Mutations in a minibinder against a Schistosoma glucosidase

The target was mannosyl-oligosaccharide glucosidase from Schistosoma, possibly a single domain of the enzyme. Its sequence was: MRLVRVTVKTPSLQLVDTSFGYVNLFPFLLKVLSPTSPRLPRLLADLSNKELLWSEFGLRSINLKSPFYHTHNTKDDPPYWRGAIWININYLAVQALRYYSHHSRTPVPVAAEAKRLAEQLTQNLARTVLGGLERTGHLWEQYNDQTGNGQRGHPFSGWTSLISLIISDSS

The site combined nonpolar helical residues of the target, including V23, F26, P27, L30 and L92, with loops bearing F68, W81 and R82. The 64-residue binder presented an acidic N-terminal loop and two helices, and started as: DDDDDDFLGNFSPKMVARMARTIRKKIDKYAKAGDKRLYKFWKSIFKMFKPLVKEYYYMKKAQQ

Computed backbone of the complex, before any changes:
Amino acid sequence: MRLVRVTVKTPSLQLVDTSFGYVNLFPFLLKVLSPTSPRLPRLLADLSNKELLWSEFGLRSINLKSPFYHTHNTKDDPPYWRGAIWININYLAVQALRYYSHHSRTPVPVAAEAKRLAEQLTQNLARTVLGGLERTGHLWEQYNDQTGNGQRGHPFSGWTSLISLIISDSS
Amino acid sequence: DDDDDDFLGNFSPKMVARMARTIRKKIDKYAKAGDKRLYKFWKSIFKMFKPLVKEYYYMKKAQQ
Repeated sequence: MRLVRVTVKTPSLQLVDTSFGYVNLFPFLLKVLSPTSPRLPRLLADLSNKELLWSEFGLRSINLKSPFYHTHNTKDDPPYWRGAIWININYLAVQALRYYSHHSRTPVPVAAEAKRLAEQLTQNLARTVLGGLERTGHLWEQYNDQTGNGQRGHPFSGWTSLISLIISDSS
Repeated sequence: DDDDDDFLGNFSPKMVARMARTIRKKIDKYAKAGDKRLYKFWKSIFKMFKPLVKEYYYMKKAQQ
């Protein structure tokens, strides 16, 4: 890379790219994005980008280049959306990927990519959540995107138990 | 040429309202059905949705 130090205040396309996170997924997560939208294949490419949200443990909550990545929360900041993996959002992502992969109006190459990503994300989440359960005996509120370890709230979060539905819906 | 597509389109007030209604419909559905697990799940989604939108607008404003 020619210039390694990227500041928070790069006001062009880089700042736009560094803001990408869970909030940008919501039209897709909630299935409001049209299956034929040209934004859908673009979102799938960004979603699967290891430099953005894709990790071997699940989808991180903000991309690696964000100035907010792994920053500590302050009392004035929204909680906890600093890179950690939240299973409730990842469950919606798997469900949305499956939805678009089977939708009759989704273009064939886009549907194929959505199916591929649903399978890979399901495998990653199962490994993360079930591996954490094996090691600690707990389901966790969130998981570290660099290590896969559970963190923060840990006894029996309601949404993390949805891992069984993620695995069972993968056919 | 659509340079504003890099955010999955603009988060217009109409789009934000549509997404909020979608989540609220799910919350109401599972409250009426007595499904405590999915009710709590969708409340957690709404709880995350509101501050994520605020953080997005804050980051967007900081770019100006």

All structures and outcomes were computed, not measured, with each effect judged by comparing predicted interfaces. Each trial mutated the working design, which was replaced only when a variant came out ahead.

I45M/M48W was predicted to weaken binding greatly. In the binder's second helix, M48 had rested against target W81, W86 and I89, whereas tryptophan met P79 and W81. M45 exchanged target N88 for F26 and I89. The binder shifted and its S44 lost a hydrogen bond to target N88, suggesting that the new side chains fitted poorly.

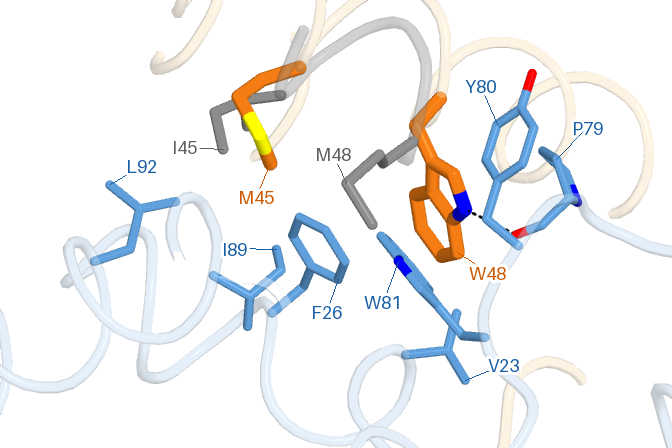
I45M/M48W near target F26, P79, W81, I89 and L92, with old side chains gray, new ones orange and target residues blue. The close-ups each come from a single predicted structure, whose polar contacts are dashed; only those that persist from model to model count as bonds in the text.

F7L/S44F came out behind in the prediction. Leucine in the binder's loop gained contact with target R39. Phenylalanine at 44 stayed against target W159 but could not form serine's hydrogen bond to N88, and binder M48 left target W86 and I89. Either mutation could have been responsible.

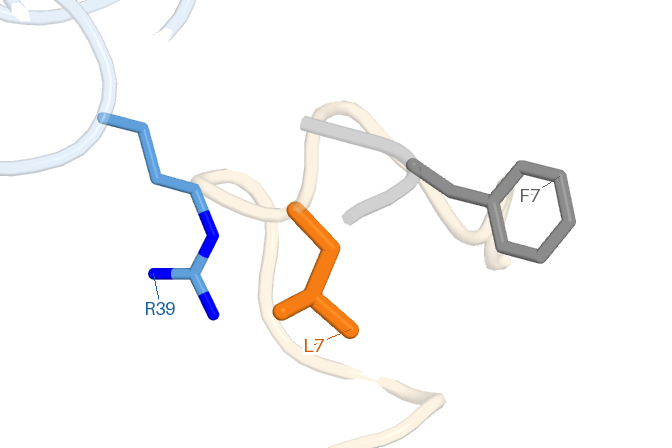
F7L beside target R39, with the old binder laid onto the new pose.

T22V/A62L was predicted to strengthen binding and became the working design. In the first helix, threonine had only grazed target L30, while valine settled against it. L62 found no stable partner, so replacing a hydroxyl with a methyl beside a leucine seemed the likelier cause, although it was not tested alone.

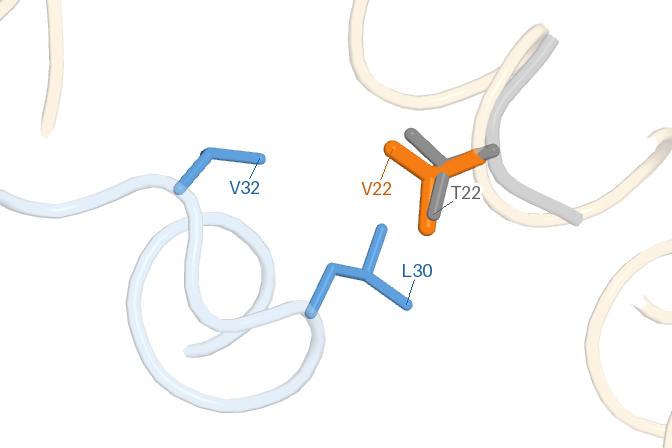
T22V with target L30 and V32.

M19E/F49E/Q63E was far less likely to bind, by the model. The glutamates at 19 and 49 kept their predecessors' neighbours, target F26, P27 and L30 for the former and F26 for the latter. Placing charge against this nonpolar patch was probably costly. E63 also gave up glutamine's hydrogen bond to the backbone of target V16, and the binder moved.

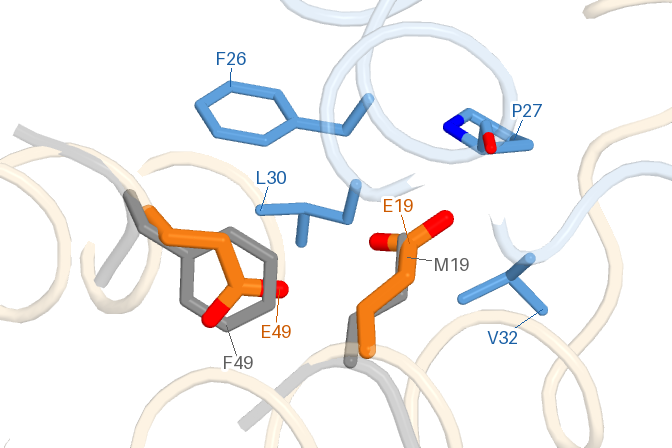
M19E and F49E with target F26, P27, L30 and V32.

The prediction put F11W/I45N/M48Q far behind. Tryptophan in the loop preserved the contacts with target V23 and P27. The polar replacements in the second helix, however, largely withdrew from target L92 and from the cluster of Y22, W81, W86 and I89, and the pose changed. Lost hydrophobic packing was a plausible explanation.

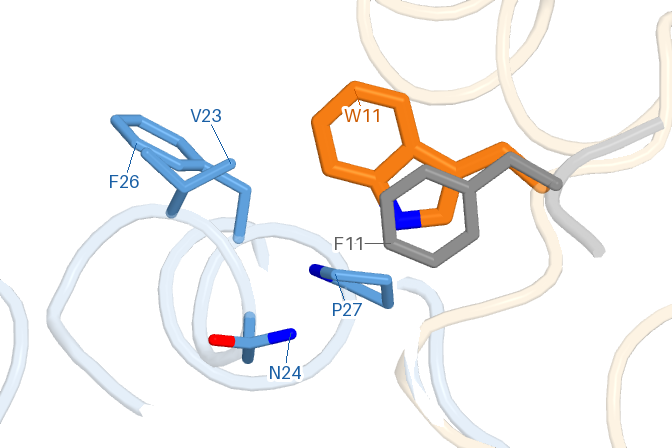
F11W with target V23, N24, F26 and P27.

I23T/W42F was predicted to diminish binding sharply. Both original residues had lain against target L30; threonine scarcely reached it, and phenylalanine retained only L92. The binder shifted, and its F41 and S44 left target W159. Poorer coverage of L30 may have contributed, but the mutations' shares could not be separated.

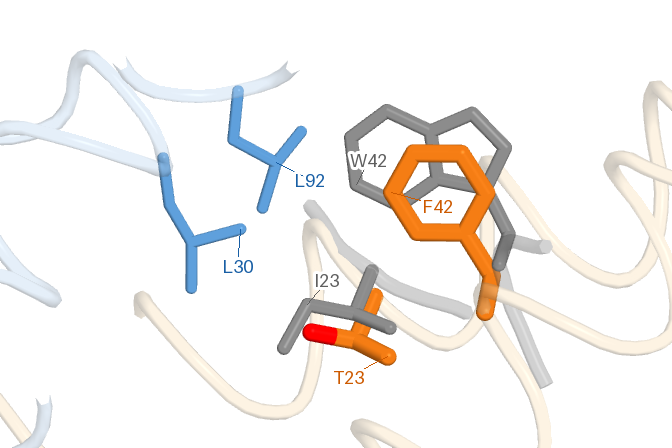
I23T and W42F with target L30 and L92.

F41H/E55K also came out far behind in the prediction. The more polar histidine remained among target N88, Y91, L92 and L162 but lost W159. Further along the second helix, lysine abolished glutamate's salt bridge to target R82 and found no lasting partner. Both changes could have encouraged the accompanying shift in pose.

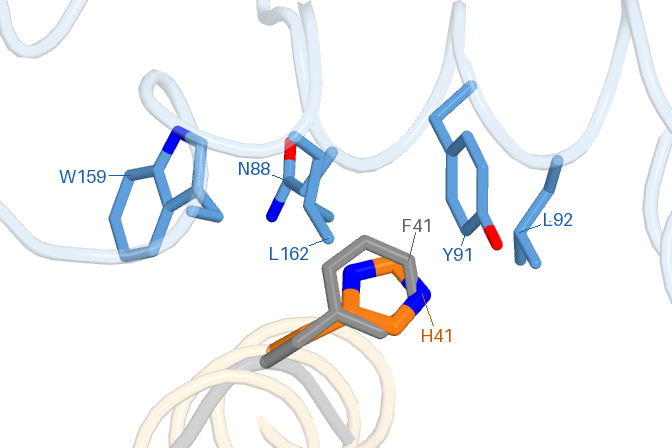
F41H with target N88, Y91, L92, W159 and L162.

By the model, D4E/F7V/K60Y was less likely to bind. In the working design, F7 now contacted target F20, L43 and D46, with a backbone hydrogen bond to N24. Valine lost these and merely brushed target R5 as the binder moved. Positions 4 and 60 gave up only marginal contacts, pointing tentatively to the missing ring.

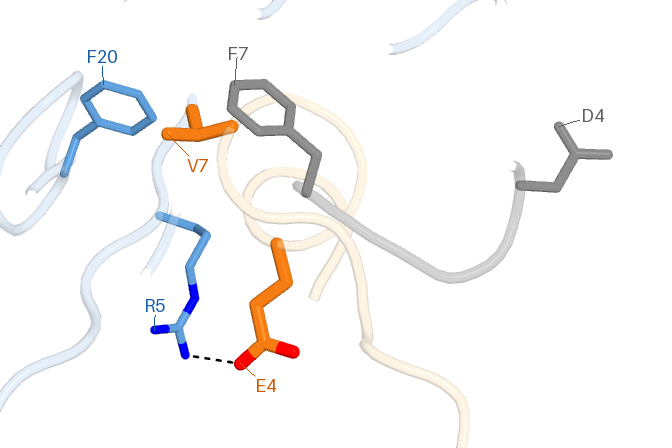
D4E and F7V with target R5 and F20, the old binder laid onto the new pose.

D5E/P51G was predicted to boost binding and was carried forward. Position 5 remained at the fringe of target R39, and glycine lost most of proline's contact with W81, so local contacts did not explain the gain. Removing a proline from the second helix may have allowed the new pose, in which binder M15 reached target P27, and binder M19 and V22 reached V32.

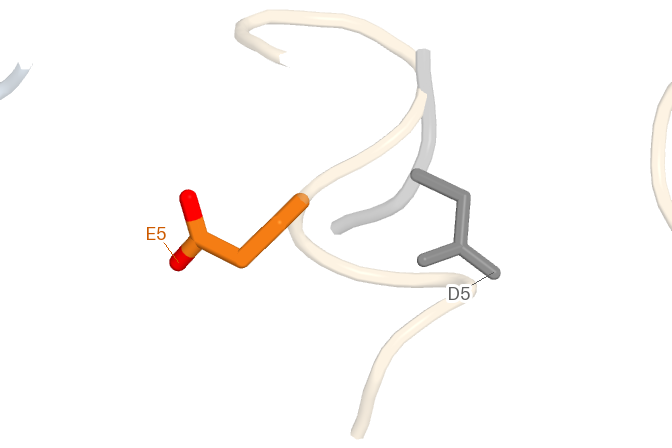
D5E, with the old binder laid onto the new pose and no target residue close enough to be drawn.

F11P/G51A left predicted binding essentially unchanged. Proline surrendered most of the ring's contact with target V23, N24 and P27, while alanine restored contact with W81. The effects may have cancelled, or both may have been small.

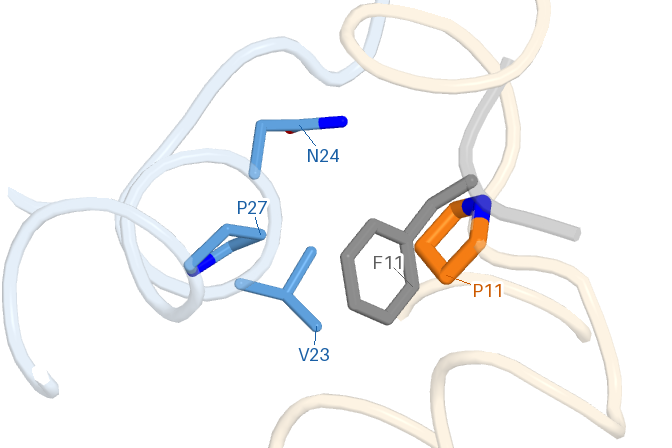
F11P with target V23, N24 and P27.

Y58M/L62M came out level in the prediction. Near the binder's C-terminus, position 58 only skirted target R82 with either side chain, and M62 lay against target F68 as leucine by then did. Similar contacts were consistent with the similar outcome.

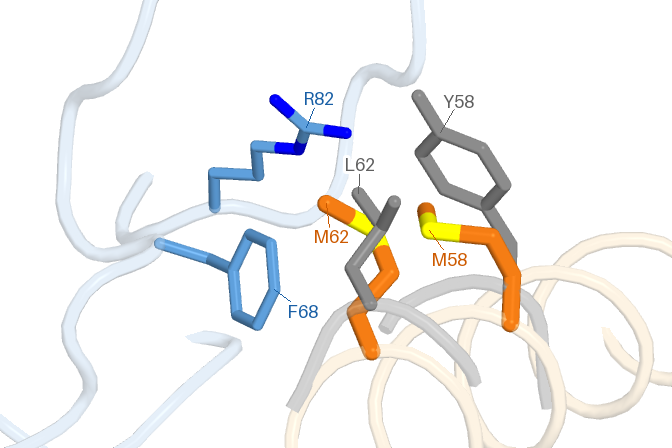
Y58M and L62M with target F68 and R82.

E5D/W42M was about as likely to bind as the working design, by the model. D5 gained a backbone hydrogen bond with target R39, while methionine lost tryptophan's contacts with L30 and L92. Unless the new bond offset that loss, W42 was dispensable here, which cast more suspicion on I23T in the earlier I23T/W42F pair.

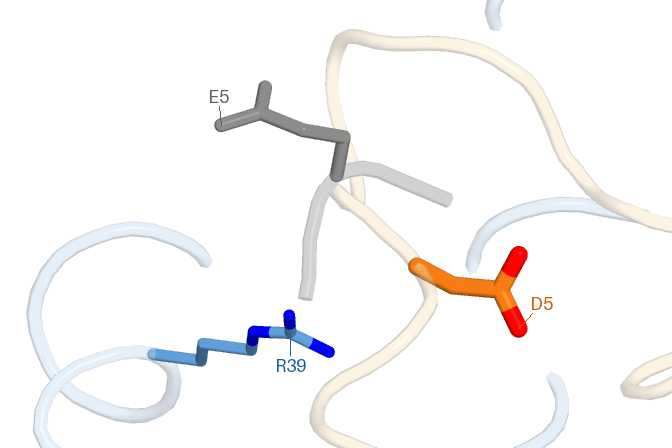
E5D beside target R39, with the old binder laid onto the new pose.

F7I/L52R was predicted to weaken binding severely. F7 had spanned target P27, L33, R39 and L43, but isoleucine kept only R39. L52 had nestled among target Y22, V23, F26 and W81, but arginine kept only V23, and the binder shifted. A long, charged side chain probably suited that largely aromatic hollow poorly.

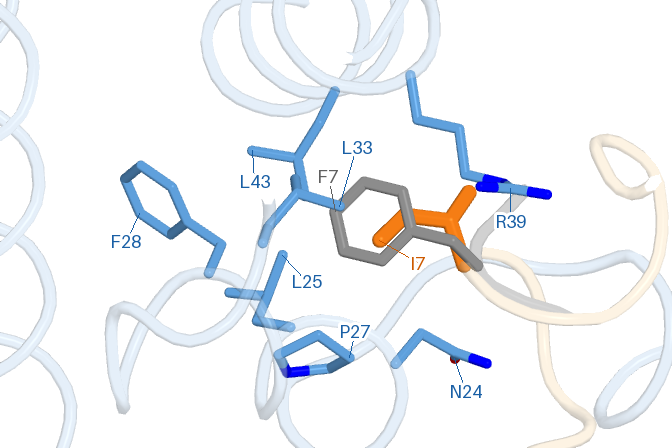
F7I with target N24, P27, L33, R39 and L43.

E5D/I23L/E55D came out ahead in the prediction and became the working design. D5 again formed the backbone hydrogen bond with target R39, and L23 preserved isoleucine's contacts with F26 and L30. D55 kept the salt bridge to target R82, despite losing W81 and approaching the like-charged D77. In the loop, binder F7 gained a backbone hydrogen bond to target N24, and binder L8 reached target F20. Better seating of the loop may have helped, but no mutation could be credited alone.

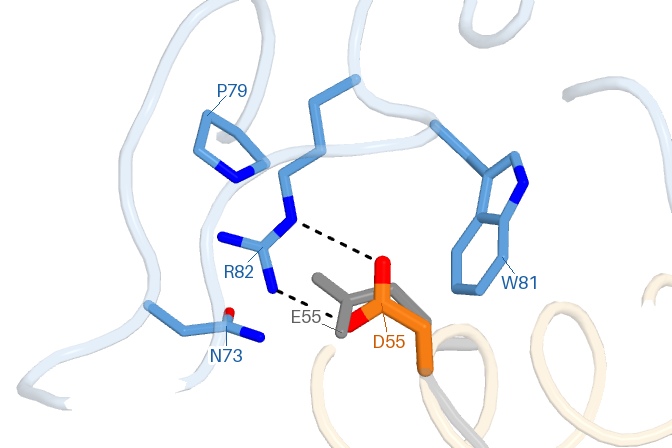
E55D with target N73, P79, W81 and R82.

D4E/D55S was predicted to diminish binding greatly. Serine replaced the unfavourable approach to target D77 with a hydrogen bond but forfeited the R82 salt bridge. E4 lost aspartate's backbone hydrogen bond with target R39, and the pose shifted, loosening binder F7 and L8. Together with E55K, this suggested a preference for an acid at 55, although the loop changes could also have mattered.

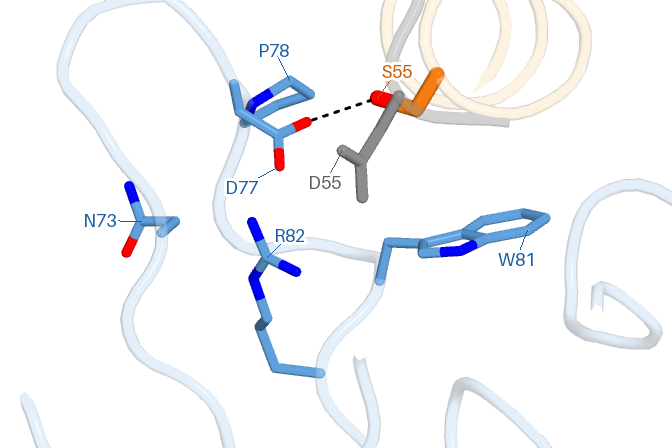
D55S with target N73, D77, W81 and R82.

V22N/K60R was less likely to bind, by the model. Arginine maintained the salt bridge that K60 now made with target D17. Asparagine stayed beside target L30 but lost V32, and the binder's loop shed contacts with target F20 and N24. As with the original threonine, a polar group at 22 appeared to suit this patch less well than valine.

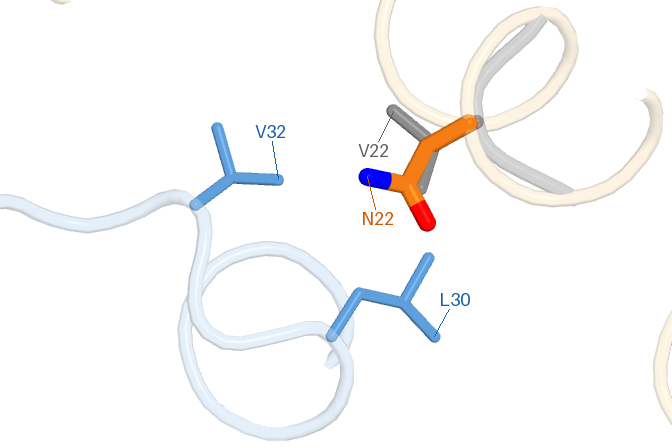
V22N with target L30 and V32.

The best design overall came from the E5D/I23L/E55D trial and differed from the start by T22V/I23L/P51G/E55D/A62L. It came out far ahead of the starting design in the prediction, with a confidently modelled interface. Its sequence was: DDDDDDFLGNFSPKMVARMARVLRKKIDKYAKAGDKRLYKFWKSIFKMFKGLVKDYYYMKKLQQ

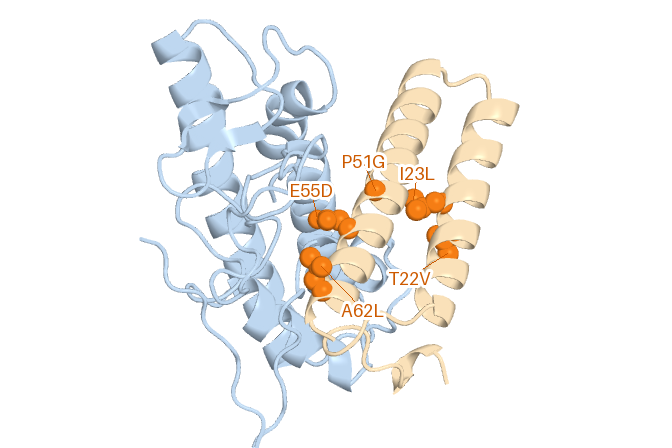
The final complex, with the target pale blue, the binder pale orange and side chains that differ from the start as orange spheres.

The predictions favored a hydrophobic core, with binder M19, V22 and L23 covering target F26, P27, L30 and V32. In the second helix, they favored nonpolar F41, I45, M48, F49 and L52 along the surface running from target L92 and I89 to W81 and V23. At the edges, they favored phenylalanine at binder position 7, an acidic loop beside target R39, and an acid at binder position 55 facing target R82. Glycine or alanine served at binder position 51, and positions 11, 42, 58 and 62 appeared tolerant.

Because mutations were always combined, these preferences remained inferences. The changes to avoid, by the model, were polar or charged residues in the core, added bulk at binder positions 44 and 48, smaller aliphatic replacements for F7, and loss of the salt bridge to target R82.